Mutating an antibody Fv against a RelE/ParE family toxin

The target is a type II toxin-antitoxin system RelE/ParE family toxin from a Saprospiraceae bacterium.

Target sequence: MEIRFAKTATFDLNNILEYHSNEWGEKAAVKFQSKLEHLMNLISSNSYLGVLENSWNRIYGILLIKNVRVYYRIRDEKLIIPALKTESLTKIPYTKASIKIKI

Starting Fv, numbered sequentially along each chain (H: marks heavy, L: light, and target residues have no prefix): VH: QVQLVQSGAEVKKPGSSVKVSCKSSGGNLIFSATSWVRQAPGQGLDWMGGINLFYRRIAYAQKFQGRVTISADIFSNTAYMELNSLTSEDTAVYFCARLSFGLGGEPYEVWGQGTTVTVSS VL: QSALTQPPAVSGTPGQRVTISCSGSDSNIGKRGVNWYQQFPGTAPKLLIYSNKPASSVVPDRFSGSKSGTSASLAISGLQSEDEAEYYCAASHYFAAIAVFGGGTQLTVL

Here is the predicted structure of the unmutated complex.
Amino acid sequence: MEIRFAKTATFDLNNILEYHSNEWGEKAAVKFQSKLEHLMNLISSNSYLGVLENSWNRIYGILLIKNVRVYYRIRDEKLIIPALKTESLTKIPYTKASIKIKI
Amino acid sequence: QVQLVQSGAEVKKPGSSVKVSCKSSGGNLIFSATSWVRQAPGQGLDWMGGINLFYRRIAYAQKFQGRVTISADIFSNTAYMELNSLTSEDTAVYFCARLSFGLGGEPYEVWGQGTTVTVSS
Amino acid sequence: QSALTQPPAVSGTPGQRVTISCSGSDSNIGKRGVNWYQQFPGTAPKLLIYSNKPASSVVPDRFSGSKSGTSASLAISGLQSEDEAEYYCAASHYFAAIAVFGGGTQLTVL
Repeated sequence: MEIRFAKTATFDLNNILEYHSNEWGEKAAVKFQSKLEHLMNLISSNSYLGVLENSWNRIYGILLIKNVRVYYRIRDEKLIIPALKTESLTKIPYTKASIKIKI
Repeated sequence: QVQLVQSGAEVKKPGSSVKVSCKSSGGNLIFSATSWVRQAPGQGLDWMGGINLFYRRIAYAQKFQGRVTISADIFSNTAYMELNSLTSEDTAVYFCARLSFGLGGEPYEVWGQGTTVTVSS
Repeated sequence: QSALTQPPAVSGTPGQRVTISCSGSDSNIGKRGVNWYQQFPGTAPKLLIYSNKPASSVVPDRFSGSKSGTSASLAISGLQSEDEAEYYCAASHYFAAIAVFGGGTQLTVL
């Protein structure tokens, strides 16, 4: 199945990866990438793994890791990812000044 | 299980261009980095450039800057390297190598079989 | 402009421990883990060491990588005749898609 990230999802992805790379180091960013790849392969094999989150647009949601949800749609044998979103658990009181140099 | 199959050997005239393809038989190119490395007869490994589609990064070695173009086609799961303005010094075996990671963060790197490019006058 | 410097040749006898050095700078080895590749004549290189650690469980335990400051070393203990090959160090940045290779070291098993 062909996998496509919408531009909005690519933006979400880069923000999440910068957070992991800066907060938890390069190894965590690599593990995040490999988990996302694995999830895409699972959905390609079983399209209804996620929960229908938007019936109007037939968008499914599935948890990738703690506090990160992947939204996807399947059409014409394409797996389309319109968004990756963090859940509203970002009440942690810290600043981006603690973010280390990234890639 | 990932395999990289490169396009066949080429014989080129000086001043021409060559485009080498590197097709992946498994995995998704989006989740990997692909490097292009050449090796002239009796010489060491000469890194030409690389592409990381996941982070949208492309890099070229300084000595090839302006002559090399690296690209990928996600639909065909194929990476490409094009080298322009060939000289006899570009006679070499050209390799693609793909790096991805398993769930535990373990590296998985696969090399293509190599593409021999011969530039003769 | 050789970014990583390796000795051109190293030799040893079966059963010995040999090391192959790799010298770089603060901008490469000083900041990055070091990869090591093994290459036999007529074949593609094979990744042995990724970021100073064995690349997989199938890499024999007698191969190890280490790094100190701007230098790195590949150690081969219990040297075997099949270890005779060319060895390359590399400093790479996966996320930026950048790599730098050393000039290579021919290991001869006497």

All structures are predicted, and the binding outcomes are computed from them rather than measured.

1. The first mutant is H:F31Y. In CDR-H1, H:F31 packs against F5, L36, E37 and M40, and its backbone hydrogen-bonds to Q33. Compared with the starting design, the mutation is predicted to reduce affinity sharply. No reliable binding arrangement emerges, perhaps because this largely nonpolar site cannot accommodate an added hydroxyl.

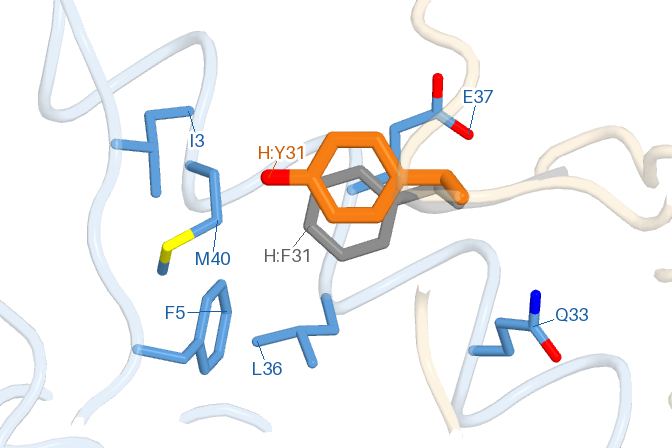
H:F31Y beside F5, Q33, L36, E37 and M40, with the old side chain gray, the new one orange and target residues blue. Only one of the repeated predictions is pictured each time, with dashes for its possible hydrogen bonds; the text follows the consensus of the predictions, so the two can differ.

2. H:Y55D replaces a CDR-H2 ring that rests on L17. This mutant shows a large predicted loss in affinity against the starting design. Its placement is uncertain, and a short, charged aspartate is probably a poor partner for a leucine surface.

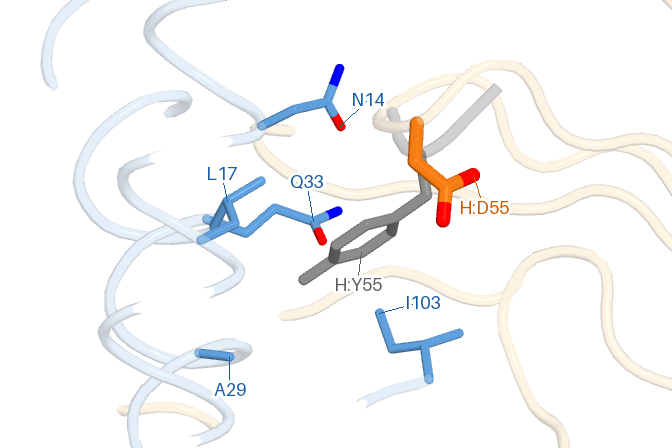
H:Y55D laid onto the earlier pose, near N14, L17, A29 and Q33.

3. H:G104D alters a CDR-H3 glycine that only grazes K31. Modeling suggests that the binder keeps about the same affinity. The aspartate forms no lasting contact despite the nearby lysine, and the starting design remains the current lead.

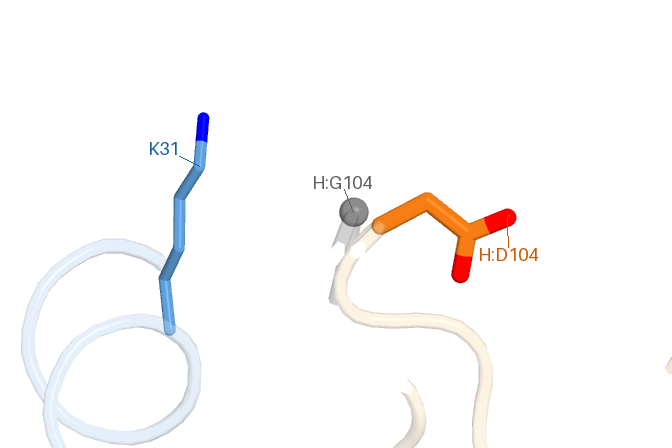
H:G104D near K31.

4. The next mutant is H:N28S + H:I58T + H:G104D + L:F95Y. H:N28 brushes I3 and E37, H:I58 has no stable contact, H:G104 grazes K31, and L:F95 in CDR-L3 lies against E26, A29 and V30. The combination is predicted to reduce affinity. The binder shifts, L:Y95 keeps only E26, and the new heavy-chain residues make no steady contact. Lost packing may contribute, but no single mutation can be blamed.

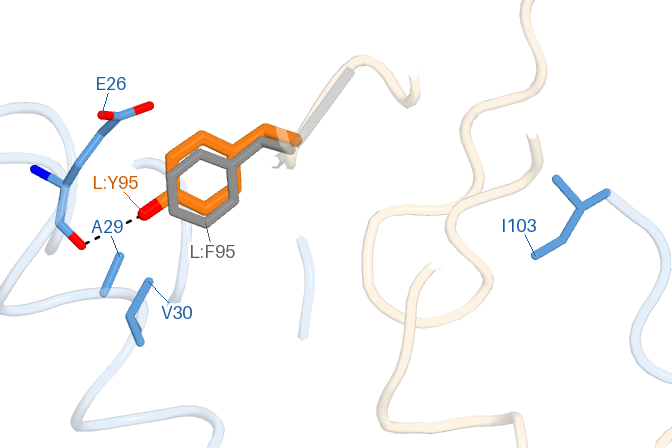
L:F95Y with E26, A29 and V30.

5. H:F101G removes a CDR-H3 ring that contacts V30. The computed result is a large loss in affinity. The mutant cannot be placed reliably, possibly because exchanging a bulky residue for glycine leaves the loop too flexible.

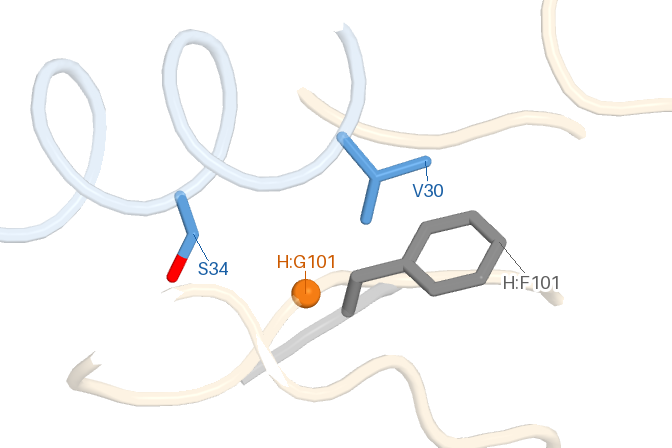
H:F101G with V30 and S34.

6. H:G27P changes a CDR-H1 glycine with no consistent target contact. Modeling suggests that the binder loses affinity. No dependable pose results, and lost contacts cannot explain this. Proline may forbid a backbone shape that the loop needs.

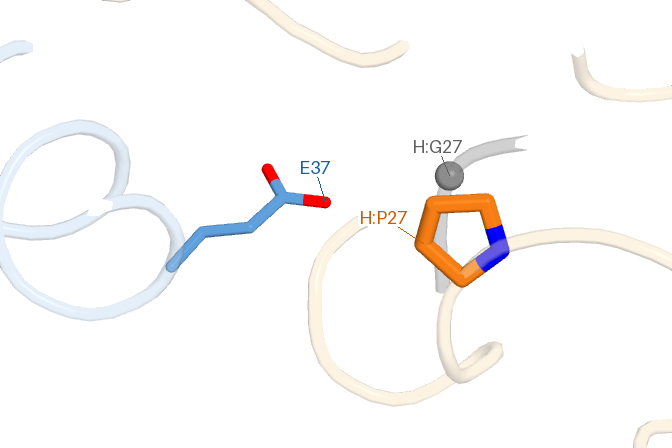
H:G27P, shown with E37.

7. H:Y55F removes the hydroxyl from the ring that rests on L17. Compared with the current lead, it is predicted to enhance affinity. H:F55 now packs against A29 and Q33, while H:R98 gains a salt bridge to E37 and H:R56 loses its packing on T10. A fully nonpolar ring may settle more easily on this helix, consistent with the aspartate result. This mutant becomes the current lead.

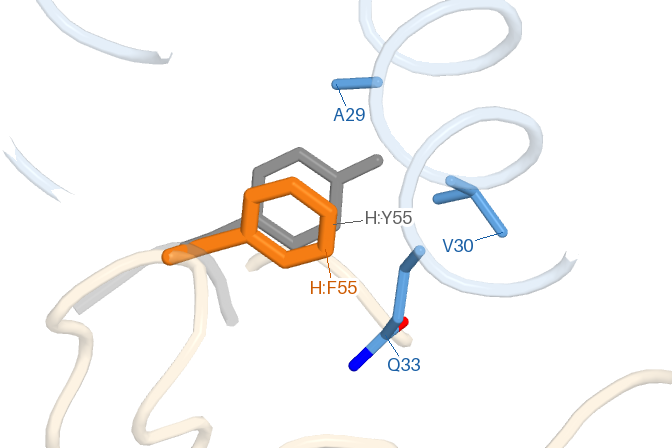
H:Y55F with A29, V30 and Q33, the old binder laid onto the new pose.

8. L:Y94H replaces a CDR-L3 tyrosine that packs against V30 and Q33 and hydrogen-bonds to Q33. The mutant shows a large predicted loss in affinity. Histidine touches E26 and V30 but loses Q33, and the salt bridge from H:R98 to E37 disappears. The shorter side chain probably cannot reach the glutamine.

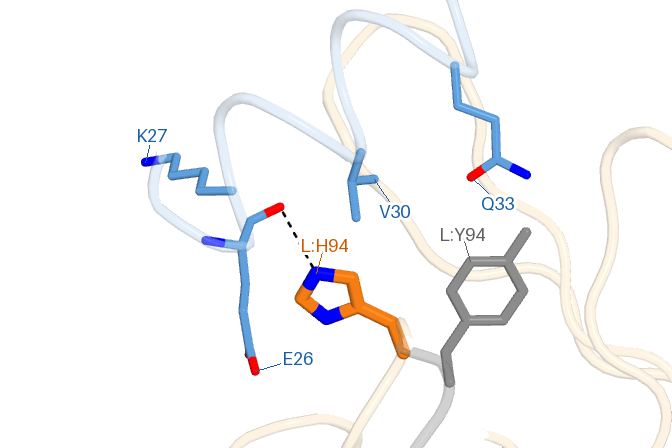
L:Y94H with E26, K27, V30 and Q33.

9. H:I30N + H:F31H + H:S32I + H:L103N changes two loops. H:I30 contacts F5 and makes a backbone hydrogen bond to Q33, H:F31 occupies its site by L36 and M40, H:S32 skims Q33, and H:L103 lies along S34, K35 and H38. Modeling suggests that the binder loses much of its affinity. No convincing complex forms. Making three hydrophobic contact residues polar is a plausible cause, though their effects cannot be separated.

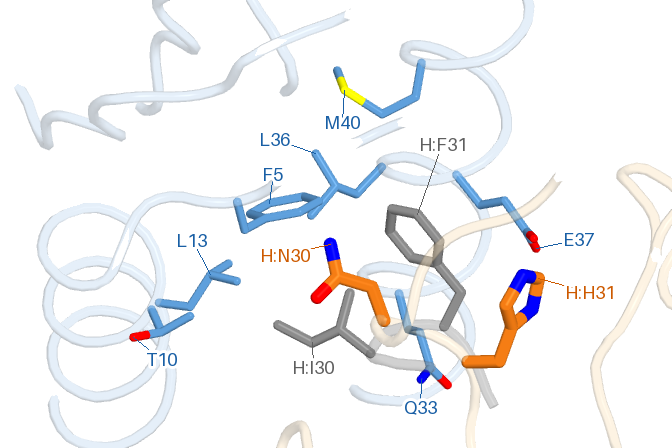
H:F31H and H:I30N laid onto the earlier pose, near F5, L13, Q33, L36 and M40.

10. H:S100N alters a CDR-H3 serine that makes no lasting target contact. It is predicted to leave affinity about the same. Asparagine adds a hydrogen bond to E37, but such a bond may do little more than replace one to water. The current lead stands.

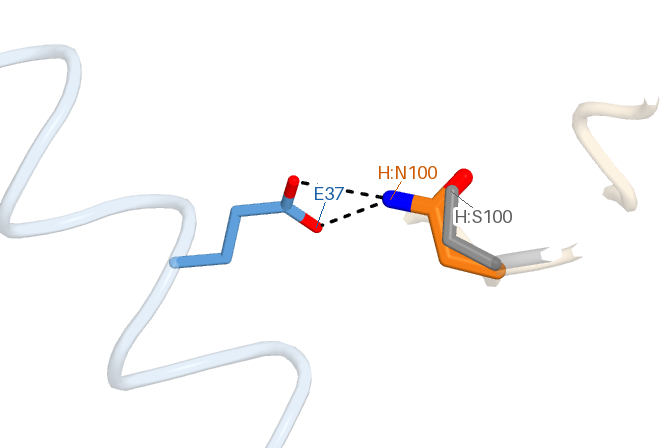
H:S100N beside E37.

11. H:F101Y adds a hydroxyl to the ring on V30, at a residue whose backbone also hydrogen-bonds to S34. The computed affinity is essentially unchanged, and the current lead is kept. Tyrosine retains the backbone bond but gives up the V30 packing. Together with the glycine mutant, this suggests that a bulky residue matters more here than that particular contact.

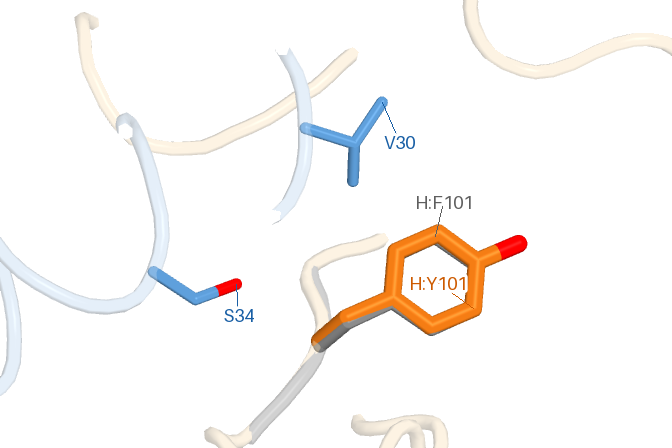
H:F101Y with V30 and S34.

12. H:F31I replaces the ring that sits against F5, L36, E37 and M40. Modeling suggests a steep fall in affinity. The binder finds no well-defined position even though isoleucine is hydrophobic. Since tyrosine also fares badly, the site appears to favor a flat ring without a polar tip.

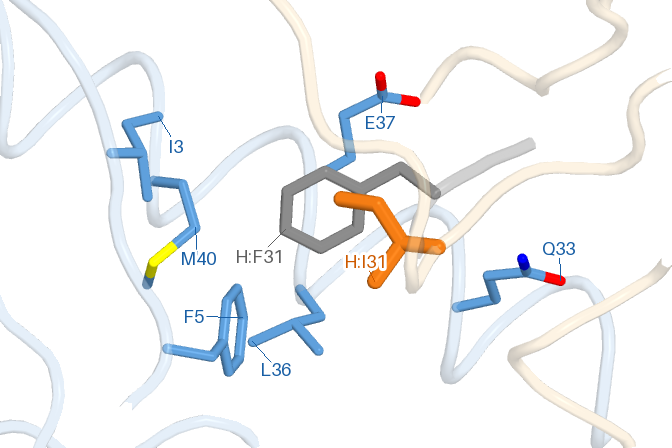
H:F31I among F5, Q33, L36, E37 and M40.

13. The next mutant is H:F31D + H:F54H + H:F55Y + H:L103V. H:F31 holds the same site, H:F54 in CDR-H2 nestles among L13, L17, F32, Q33 and L36, H:F55 covers A29 and Q33, and H:L103 meets S34, K35 and H38. The set is predicted to reduce affinity greatly, and it yields no trustworthy pose. All three phenylalanines become more polar, including the sensitive H:F31, but individual contributions are unresolved.

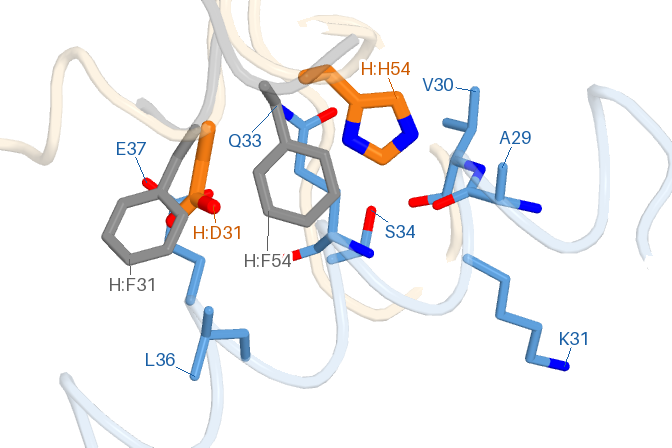
H:F31D and H:F54H laid onto the earlier pose, near A29, Q33, L36 and E37.

14. H:R56Q changes a CDR-H2 arginine that only lightly touches N14 in the current lead. The mutant shows no appreciable change in predicted affinity and is not carried forward. Glutamine makes the same glancing contact, so positive charge here seems to add little.

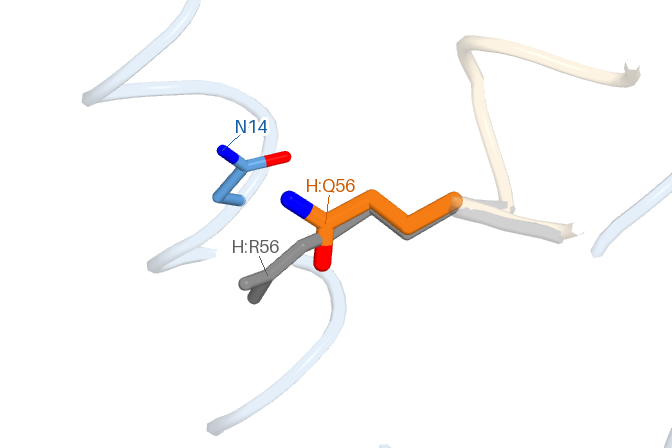
H:R56Q beside N14.

15. H:F54Y adds a hydroxyl to the ring enclosed by L13, L17, F32, Q33 and L36. Modeling suggests that the binder suffers a large loss of affinity. Its placement becomes unreliable. As at H:F31, the mostly hydrophobic site probably lacks room or a bonding partner for the hydroxyl.

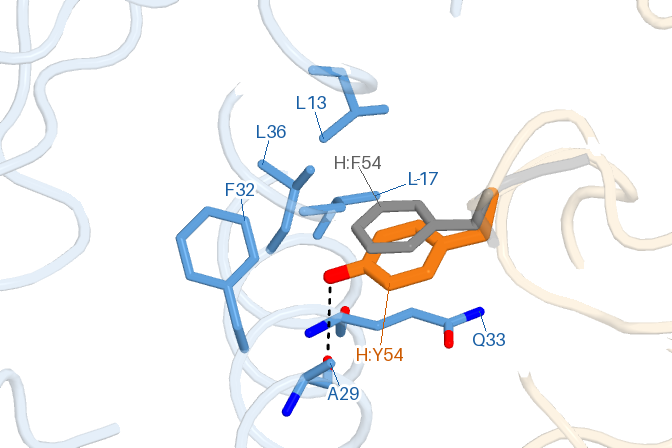
H:F54Y among L13, L17, F32, Q33 and L36.

16. L:F95V shrinks a residue that, in the current lead, packs only against E26. It is predicted to enhance affinity. Valine packs against the same glutamate, so the contacts do not explain the gain, although a compact side chain may fit this edge more easily. This mutant becomes the current lead.

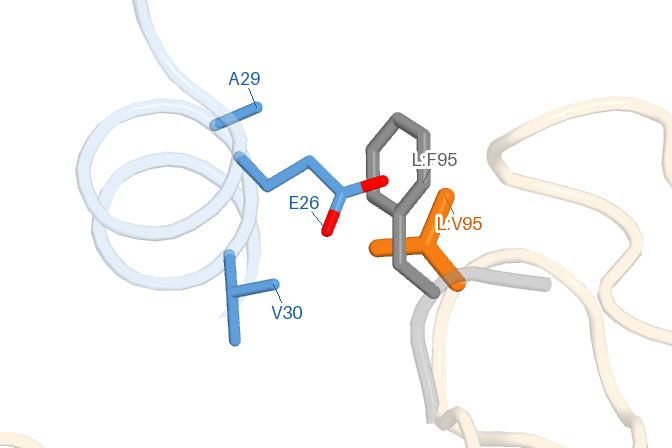
L:F95V with E26, A29 and V30.

17. H:N28S + H:I30F + L:G33D + L:H93V alters both chains. H:N28 hydrogen-bonds to the I3 backbone, and H:I30 packs against F5 and L13 with a backbone bond to Q33. L:G33 in CDR-L1 has no steady contact, and L:H93 hydrogen-bonds to E26. The computed result is a gain in affinity. H:F30 now rests on the strand residues I99 and I101, H:S28 grazes I101, and H:F31 trades F5 for I101. H:F54 picks up L36, and H:F55 gains Q33 while losing V30. The new hydrophobic packing may outweigh two apparent costs: L:V93 loses the bond to E26, and L:D33 puts a like charge near that glutamate. No mutation can be credited alone, and all four are carried forward.

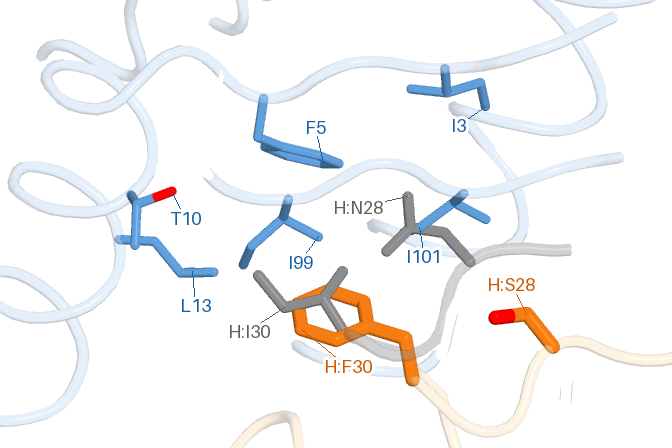
H:I30F and H:N28S with I3, F5, L13, I99 and I101.

The best design overall carries H:N28S + H:I30F + H:Y55F + L:G33D + L:H93V + L:F95V. It is predicted to bind far better than the starting design, with a confidently modeled interface.

Final sequence: VH: QVQLVQSGAEVKKPGSSVKVSCKSSGGSLFFSATSWVRQAPGQGLDWMGGINLFFRRIAYAQKFQGRVTISADIFSNTAYMELNSLTSEDTAVYFCARLSFGLGGEPYEVWGQGTTVTVSS VL: QSALTQPPAVSGTPGQRVTISCSGSDSNIGKRDVNWYQQFPGTAPKLLIYSNKPASSVVPDRFSGSKSGTSASLAISGLQSEDEAEYYCAASVYVAAIAVFGGGTQLTVL

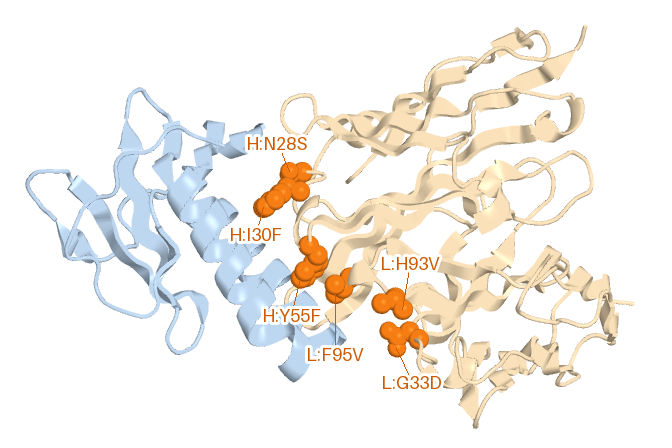
The final complex, with the target pale blue, the binder pale orange and side chains that differ from the start as orange spheres.

For this target, the predictions favor nonpolar rings on its helical face: H:F31 against L36 and E37, H:F54 among L13, L17, F32, Q33 and L36, and H:F55 against L17, A29 and Q33. Phenylalanine outperforms tyrosine at all three. They also favor L:Y94 reaching Q33, an aromatic residue at H:101 near V30 and S34, and a compact valine at L:95 beside E26. H:F30 on I99 and I101 and H:L103 along S34, K35 and H38 extend the packing, though neither is tested alone. The changes to avoid are hydroxyls or charges at the three phenylalanine sites, isoleucine at H:31, histidine at L:94, glycine at H:101 and proline at H:27. The polar substitutions tried at H:56, H:100 and H:104 bring little predicted benefit.